Q: The target is the ATP synthase epsilon chain from Thermodesulfobacteriota: MPVELTIHQPSEIFLNDAAVKVKAESPAGCFTLLPRHIDMATALVPGILSYETPEGREVFVALIGGILVKQGNSVTVATQMAVEGPLGDLKNAVDVMIREEDDRDRKTRAAVARLEADFVRRFMEFRKNA

The starting nanobody, numbered sequentially, is: QVQLVETGGGLVQAGGSLRLSCAASGNISSDSRLGWYRQAPGKQRELVAAITSTGYTNYADSVQGRFTISRDNAKNAVYLQMNSLTPEDTAVYFCNARVYPDDGTGAGYQYWGQGTQVTVSS

Modelled complex:
Amino acid sequence: MPVELTIHQPSEIFLNDAAVKVKAESPAGCFTLLPRHIDMATALVPGILSYETPEGREVFVALIGGILVKQGNSVTVATQMAVEGPLGDLKNAVDVMIREEDDRDRKTRAAVARLEADFVRRFMEFRKNA
Amino acid sequence: QVQLVETGGGLVQAGGSLRLSCAASGNISSDSRLGWYRQAPGKQRELVAAITSTGYTNYADSVQGRFTISRDNAKNAVYLQMNSLTPEDTAVYFCNARVYPDDGTGAGYQYWGQGTQVTVSS
Repeated sequence: MPVELTIHQPSEIFLNDAAVKVKAESPAGCFTLLPRHIDMATALVPGILSYETPEGREVFVALIGGILVKQGNSVTVATQMAVEGPLGDLKNAVDVMIREEDDRDRKTRAAVARLEADFVRRFMEFRKNA
Repeated sequence: QVQLVETGGGLVQAGGSLRLSCAASGNISSDSRLGWYRQAPGKQRELVAAITSTGYTNYADSVQGRFTISRDNAKNAVYLQMNSLTPEDTAVYFCNARVYPDDGTGAGYQYWGQGTQVTVSS
């Protein structure tokens, strides 16, 4: 059974899709998340997240980092910026996103901080139930 | 290029039922995911239910067992049957489509409807 993958930006859902496999990079390295994986939470570093749909399509998303939380059949990612596209187009996208983030006003960063706090609260809940 | 039009919203008593419909115009490839999201005042938009072209469904925990999503690929339509409604289900409901065209990019495109109000009175 696929997981429900949701990628949030500060004011909107960037992407919501079904995924049979999610790959991303934490500070500890690259990892693969399958539907039957135990619940977890981790930071993500700037880089590429990929996932496979039940129909066999591979999707690539460049992220400026963030937090990933798996809870049951739900995988939620919070990030300040995300871009979807062909893998070849994304190799430099992280650098561009970092430069654009540095130019953002404080209002955007405050909104993202509130979203991240909500995800940290869910992470603390997971640790209590583990 | 895809337009989504929702119908079926309205006012209903708690315990009642509604059926939402969403018709998609434009080119929906065979590789698409259709669904319903909702947004109550002061809250973030949340997934209600979604269904892929091959029939995989996901439901929010709060609606599991009460709501049923279905799709008609021939009509490019998605439906949400909502039973046992409570005031907590009051929200604007949005149709959503995620479409993967065969354009060589591998990218998906996300489309949203304008939303339809569902109000459940006690």

A: Every structure and binding outcome here is predicted, with nothing measured.

Q: What does A107→K + G108→L do?

A: The calculation strongly disfavors it. In the parent sequence, these small CDR3 residues lie beside target E84, which hydrogen-bonds to the G108 backbone. The mutant has no reliable placement, perhaps because larger side chains crowd the loop, though either mutation could be responsible.

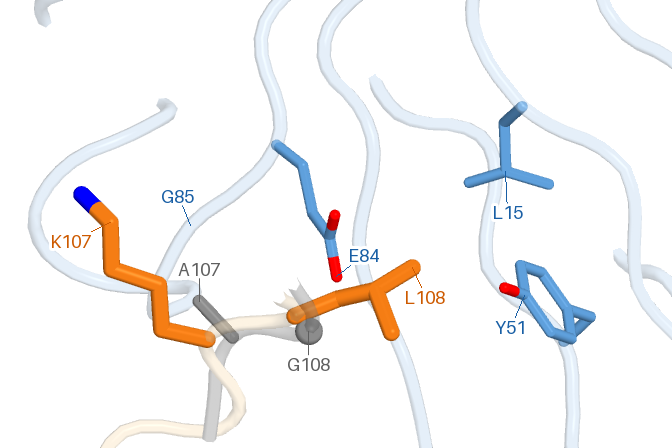
A107→K + G108→L near target E84 and G85, with old side chains gray, new ones orange and target residues blue. These views use one predicted model apiece and draw its polar contacts as dashes; some don't hold up in repeat predictions, and the text doesn't count them.

Q: What about T54→K?

A: It ranks better and becomes the parent sequence. In CDR2, threonine hydrogen-bonds to target E55 and rests against it. Lysine lies along both target P54 and E55, bonding to the P54 backbone and, through its own backbone, to E55. Binder S53 also gains bonds to E55. No salt bridge appears, so the benefit may come from reach and hydrogen bonding.

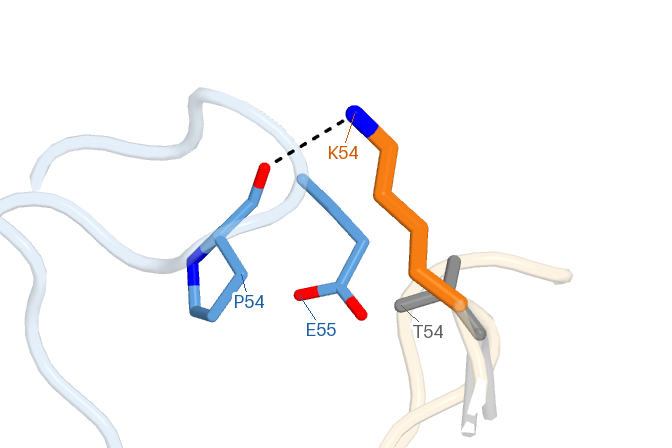
T54→K beside target P54 and E55.

Q: And K54→L + Y100→Q?

A: This mutant is far less likely to bind, by the model, and its position is uncertain. Leucine lacks lysine's hydrogen-bonding tip. In CDR3, glutamine removes a ring that covers target T53, R57 and V59 while its hydroxyl bonds to target D17. Either loss could matter.

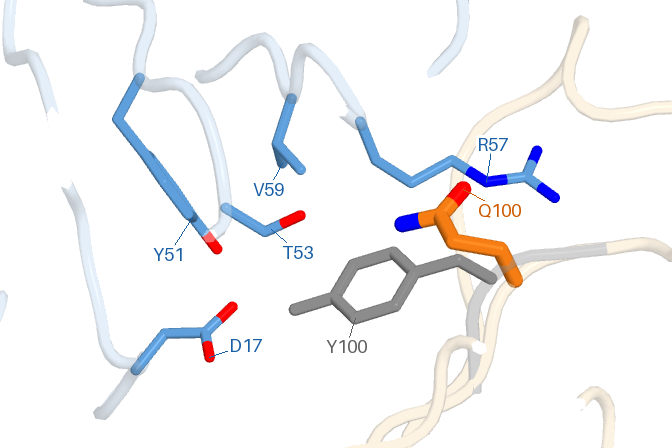
Y100→Q overlaid on the parent pose, with target D17, R57 and V59.

Q: How does T52→V + R98→I fare?

A: It ranks far worse, with no dependable docking. Binder T52 hydrogen-bonds to target E55, while R98 in CDR3 forms salt bridges with target D17 and E84 and bonds to Y51. Hydrophobic replacements cannot supply these interactions, but their separate effects are unknown.

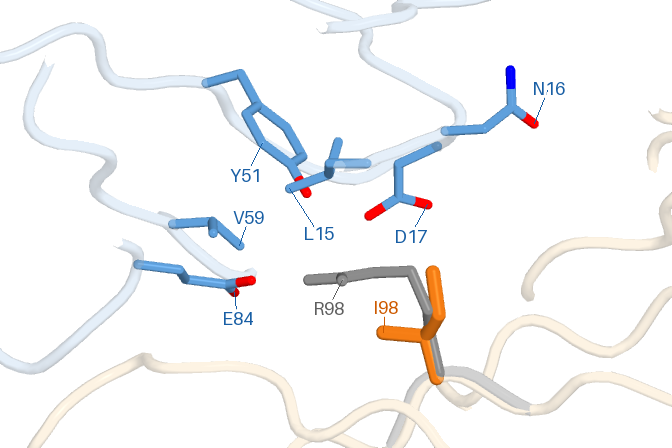
R98→I overlaid on the parent pose, with target D17, Y51 and E84.

Q: What happens with T52→N + D102→K?

A: The pair is expected to hurt greatly, and no trustworthy complex emerges. Asparagine is polar but may not reproduce threonine's bond to target E55. In CDR3, D102 forms a salt bridge with target R57, which lysine would probably repel.

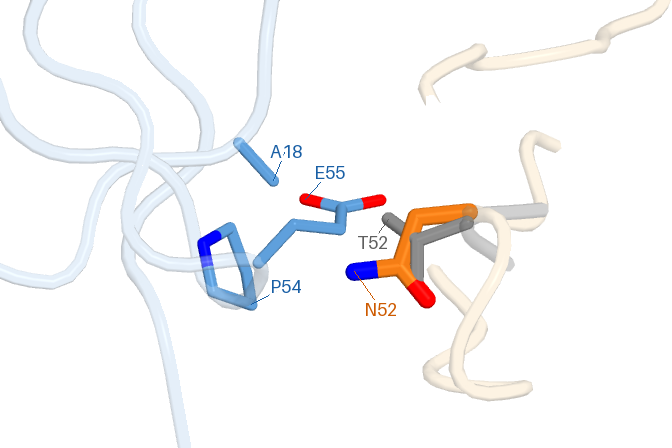
T52→N near target P54 and E55.

Q: What about K54→R + R98→Y?

A: It is heavily disfavored by the calculation, leaving the pose unresolved. Arginine keeps the charge at binder position 54 but changes the tip that meets the target P54 backbone. Tyrosine removes the charge pairing with target D17 and E84, a plausible cause that this pair cannot isolate.

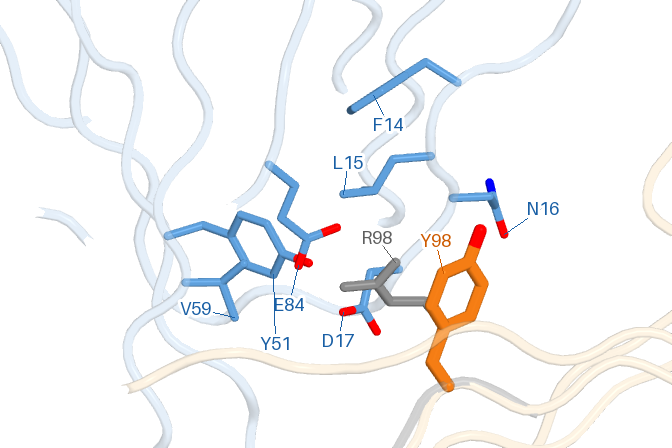
R98→Y overlaid on the parent pose, with target D17, Y51 and E84.

Q: And T52→I alone?

A: It ranks far worse, again without a reliable pose. Isoleucine is branched like threonine but has no hydroxyl for target E55. Together with the valine and asparagine mutants, this suggests the site needs a short, precisely placed hydrogen-bond donor.

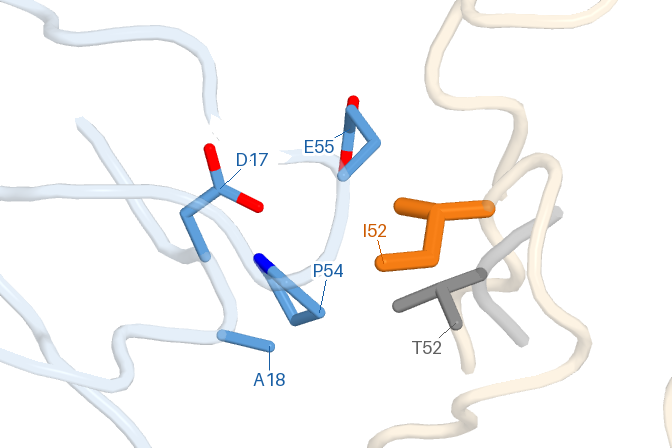
T52→I near target P54 and E55.

Q: What does T105→S + G108→A do?

A: The calculation strongly favors it, making it the parent sequence. Serine retains threonine's contact with target P86 and adds a backbone-to-backbone bond with L87, while binder G106 gains one with target F60. Alanine gives up the bond to target E84 and only grazes it and V59. Elsewhere, binder R33 gains a salt bridge with target D17, and Y37 loses a bond to target N16. Better backbone pairing by CDR3 may explain the gain, though neither mutation can take sole credit.

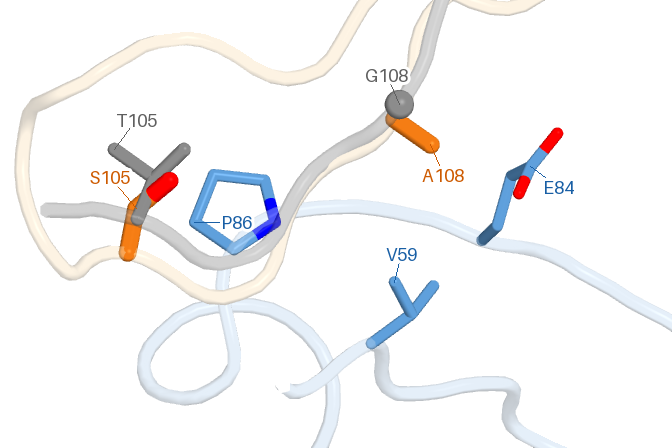
T105→S + G108→A with target V59, E84 and P86.

Q: How about S29→G + S105→Y?

A: Binding is much less likely, by the model. Position 29 in CDR1 makes no lasting contact either way. Tyrosine loses serine's contacts with target P86 and L87, and the salt bridge from binder D102 to target R57 disappears. The A108 backbone gains a bond to target E84, apparently too little to compensate.

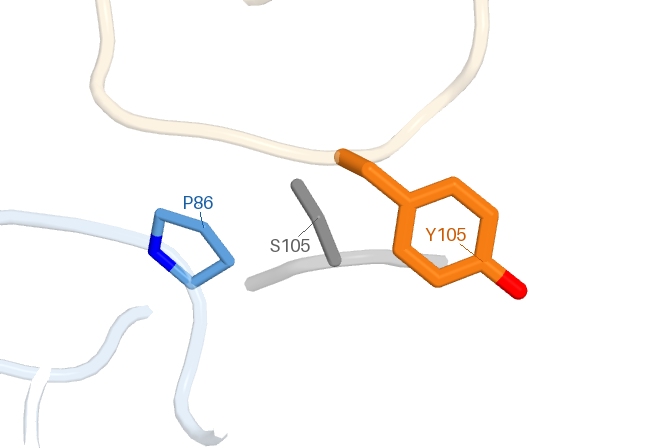
S105→Y near target P86.

Q: And S105→Y by itself?

A: It too ranks far worse, so the drop does not require S29→G. Tyrosine touches target P86 here, but the backbone bond to L87 and binder D102's salt bridge are lost, despite added framework contacts. The large ring probably disturbs how CDR3 sits.

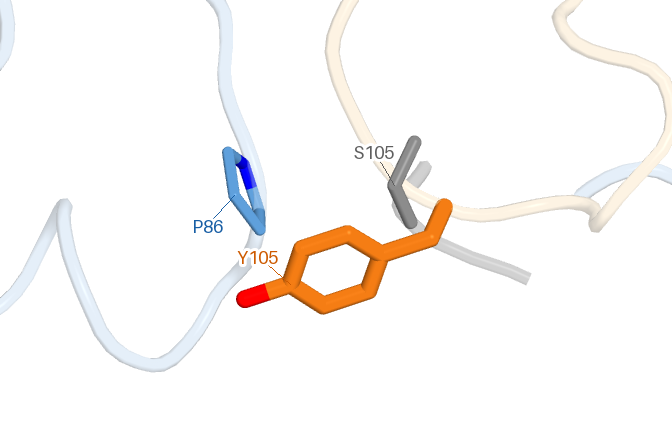
S105→Y near target P86, with the old binder overlaid on the new pose.

Q: What about S53→A + Q110→N?

A: This is expected to help and is carried forward as the parent sequence. In CDR2, alanine trades serine's side-chain bond to target E55 for packing, keeping the backbone bond. In CDR3, asparagine loses glutamine's bond to the target F14 backbone and just brushes E84. Binder Y100 gains a backbone bond to target R57, and D31 no longer brings its negative charge close to target E55. These indirect changes may outweigh the lost bonds, but which mutation helps is unclear.

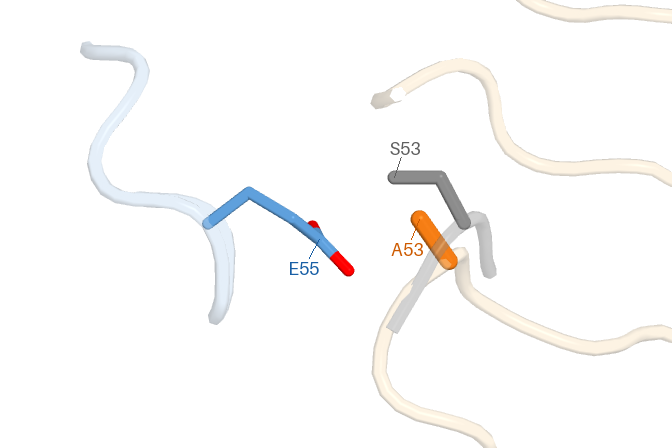
S53→A beside target E55.

Q: What does A107→S do?

A: It ranks about the same, so the parent sequence stays. Alanine rests on target G85 and P86, whereas serine meets them only lightly. This position seems to tolerate either small side chain.

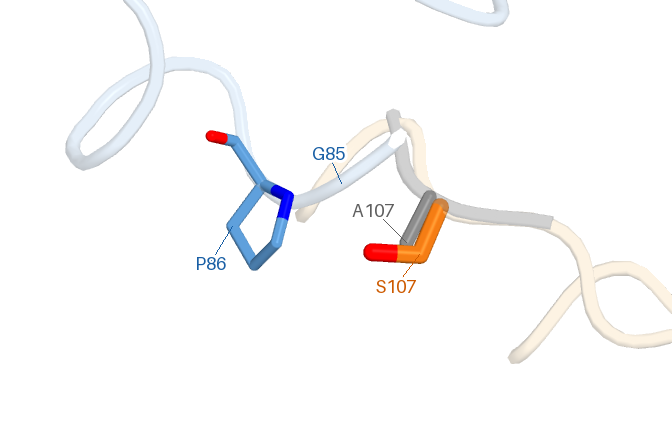
A107→S beside target G85 and P86.

Q: And D31→M + R33→G?

A: These are expected to hurt badly, and the model finds no convincing placement. In CDR1, D31 forms a salt bridge with target R57, while R33 pairs with target E4 and D17 and bonds to the N16 backbone. Removing both charges probably strips this loop of its hold.

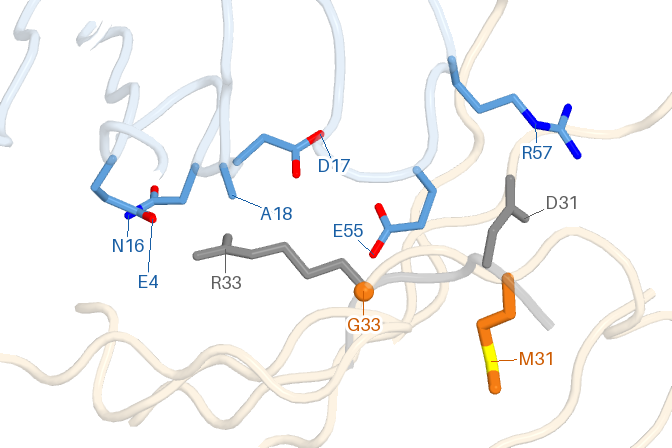
D31→M + R33→G overlaid on the parent pose, with target E4, D17 and R57.

Q: How does Y56→W fare?

A: The calculation is roughly indifferent, and tyrosine is kept. This CDR2 ring lies against target P2 and P54. Tryptophan preserves both contacts and reaches target M1, but touching the chain's end seems to add little.

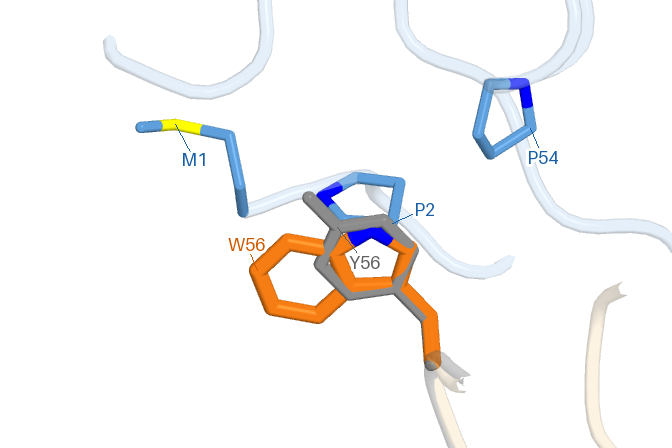
Y56→W with target M1, P2 and P54.

Q: What about R98→D + P101→W?

A: It ranks far worse, and the nanobody docks differently. Aspartate leaves arginine's partners, target D17 and E84, and instead meets target K23 and T32. Tryptophan in CDR3 loses proline's backbone bond to target R57 and finds no stable contact. Repulsion at the acidic site could drive the move, though the added bulk may contribute.

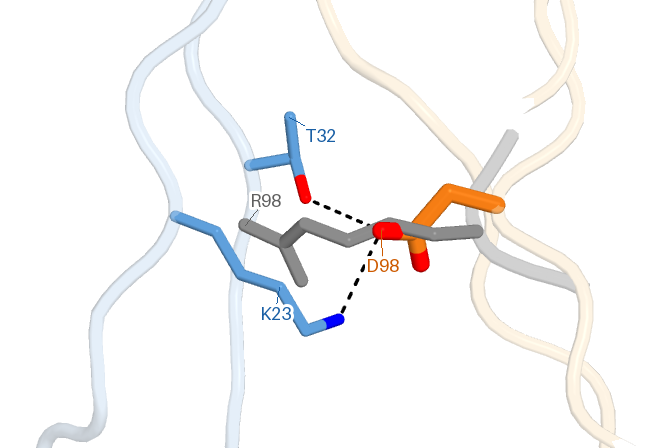
R98→D with target K23 and T32, the old binder overlaid on the new pose.

Q: Which design is best overall?

A: The one carrying S53→A + T54→K + T105→S + G108→A + Q110→N ranks far better than the start, with a confidently predicted interface: QVQLVETGGGLVQAGGSLRLSCAASGNISSDSRLGWYRQAPGKQRELVAAITAKGYTNYADSVQGRFTISRDNAKNAVYLQMNSLTPEDTAVYFCNARVYPDDGSGAAYNYWGQGTQVTVSS

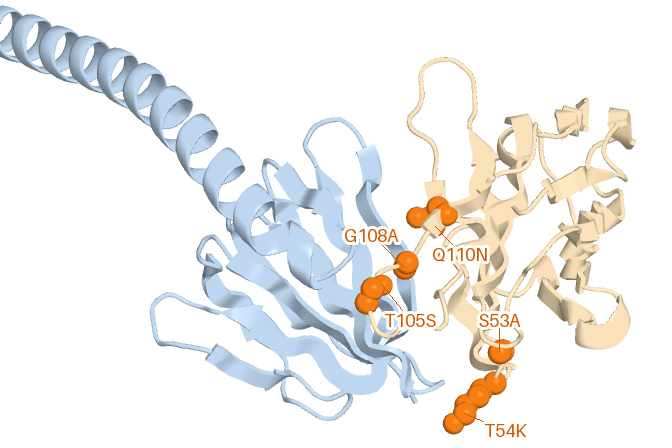
The final complex, with the target pale blue, the binder pale orange and side chains that differ from the start as orange spheres.

Q: What does this target want from a binder?

A: The predictions favor complementary charges: binder R33 and R98 against target E4, D17 and E84, and binder D31 and D102 against target R57. Binder Y100 supplies a ring over target V59 and a hydroxyl for D17. Evidence for these residues comes from contacts and paired mutations, so their individual weights are uncertain.

Around target P54 and E55, the model prefers threonine at binder position 52 and lysine at 54, and accepts alanine at 53 and either tyrosine or tryptophan at 56. It favors small residues at binder positions 105 to 108, where the CDR3 backbone pairs with target F60 and L87. It disfavors bulk in that stretch, replacing T52, and mutants that remove or reverse the paired charges.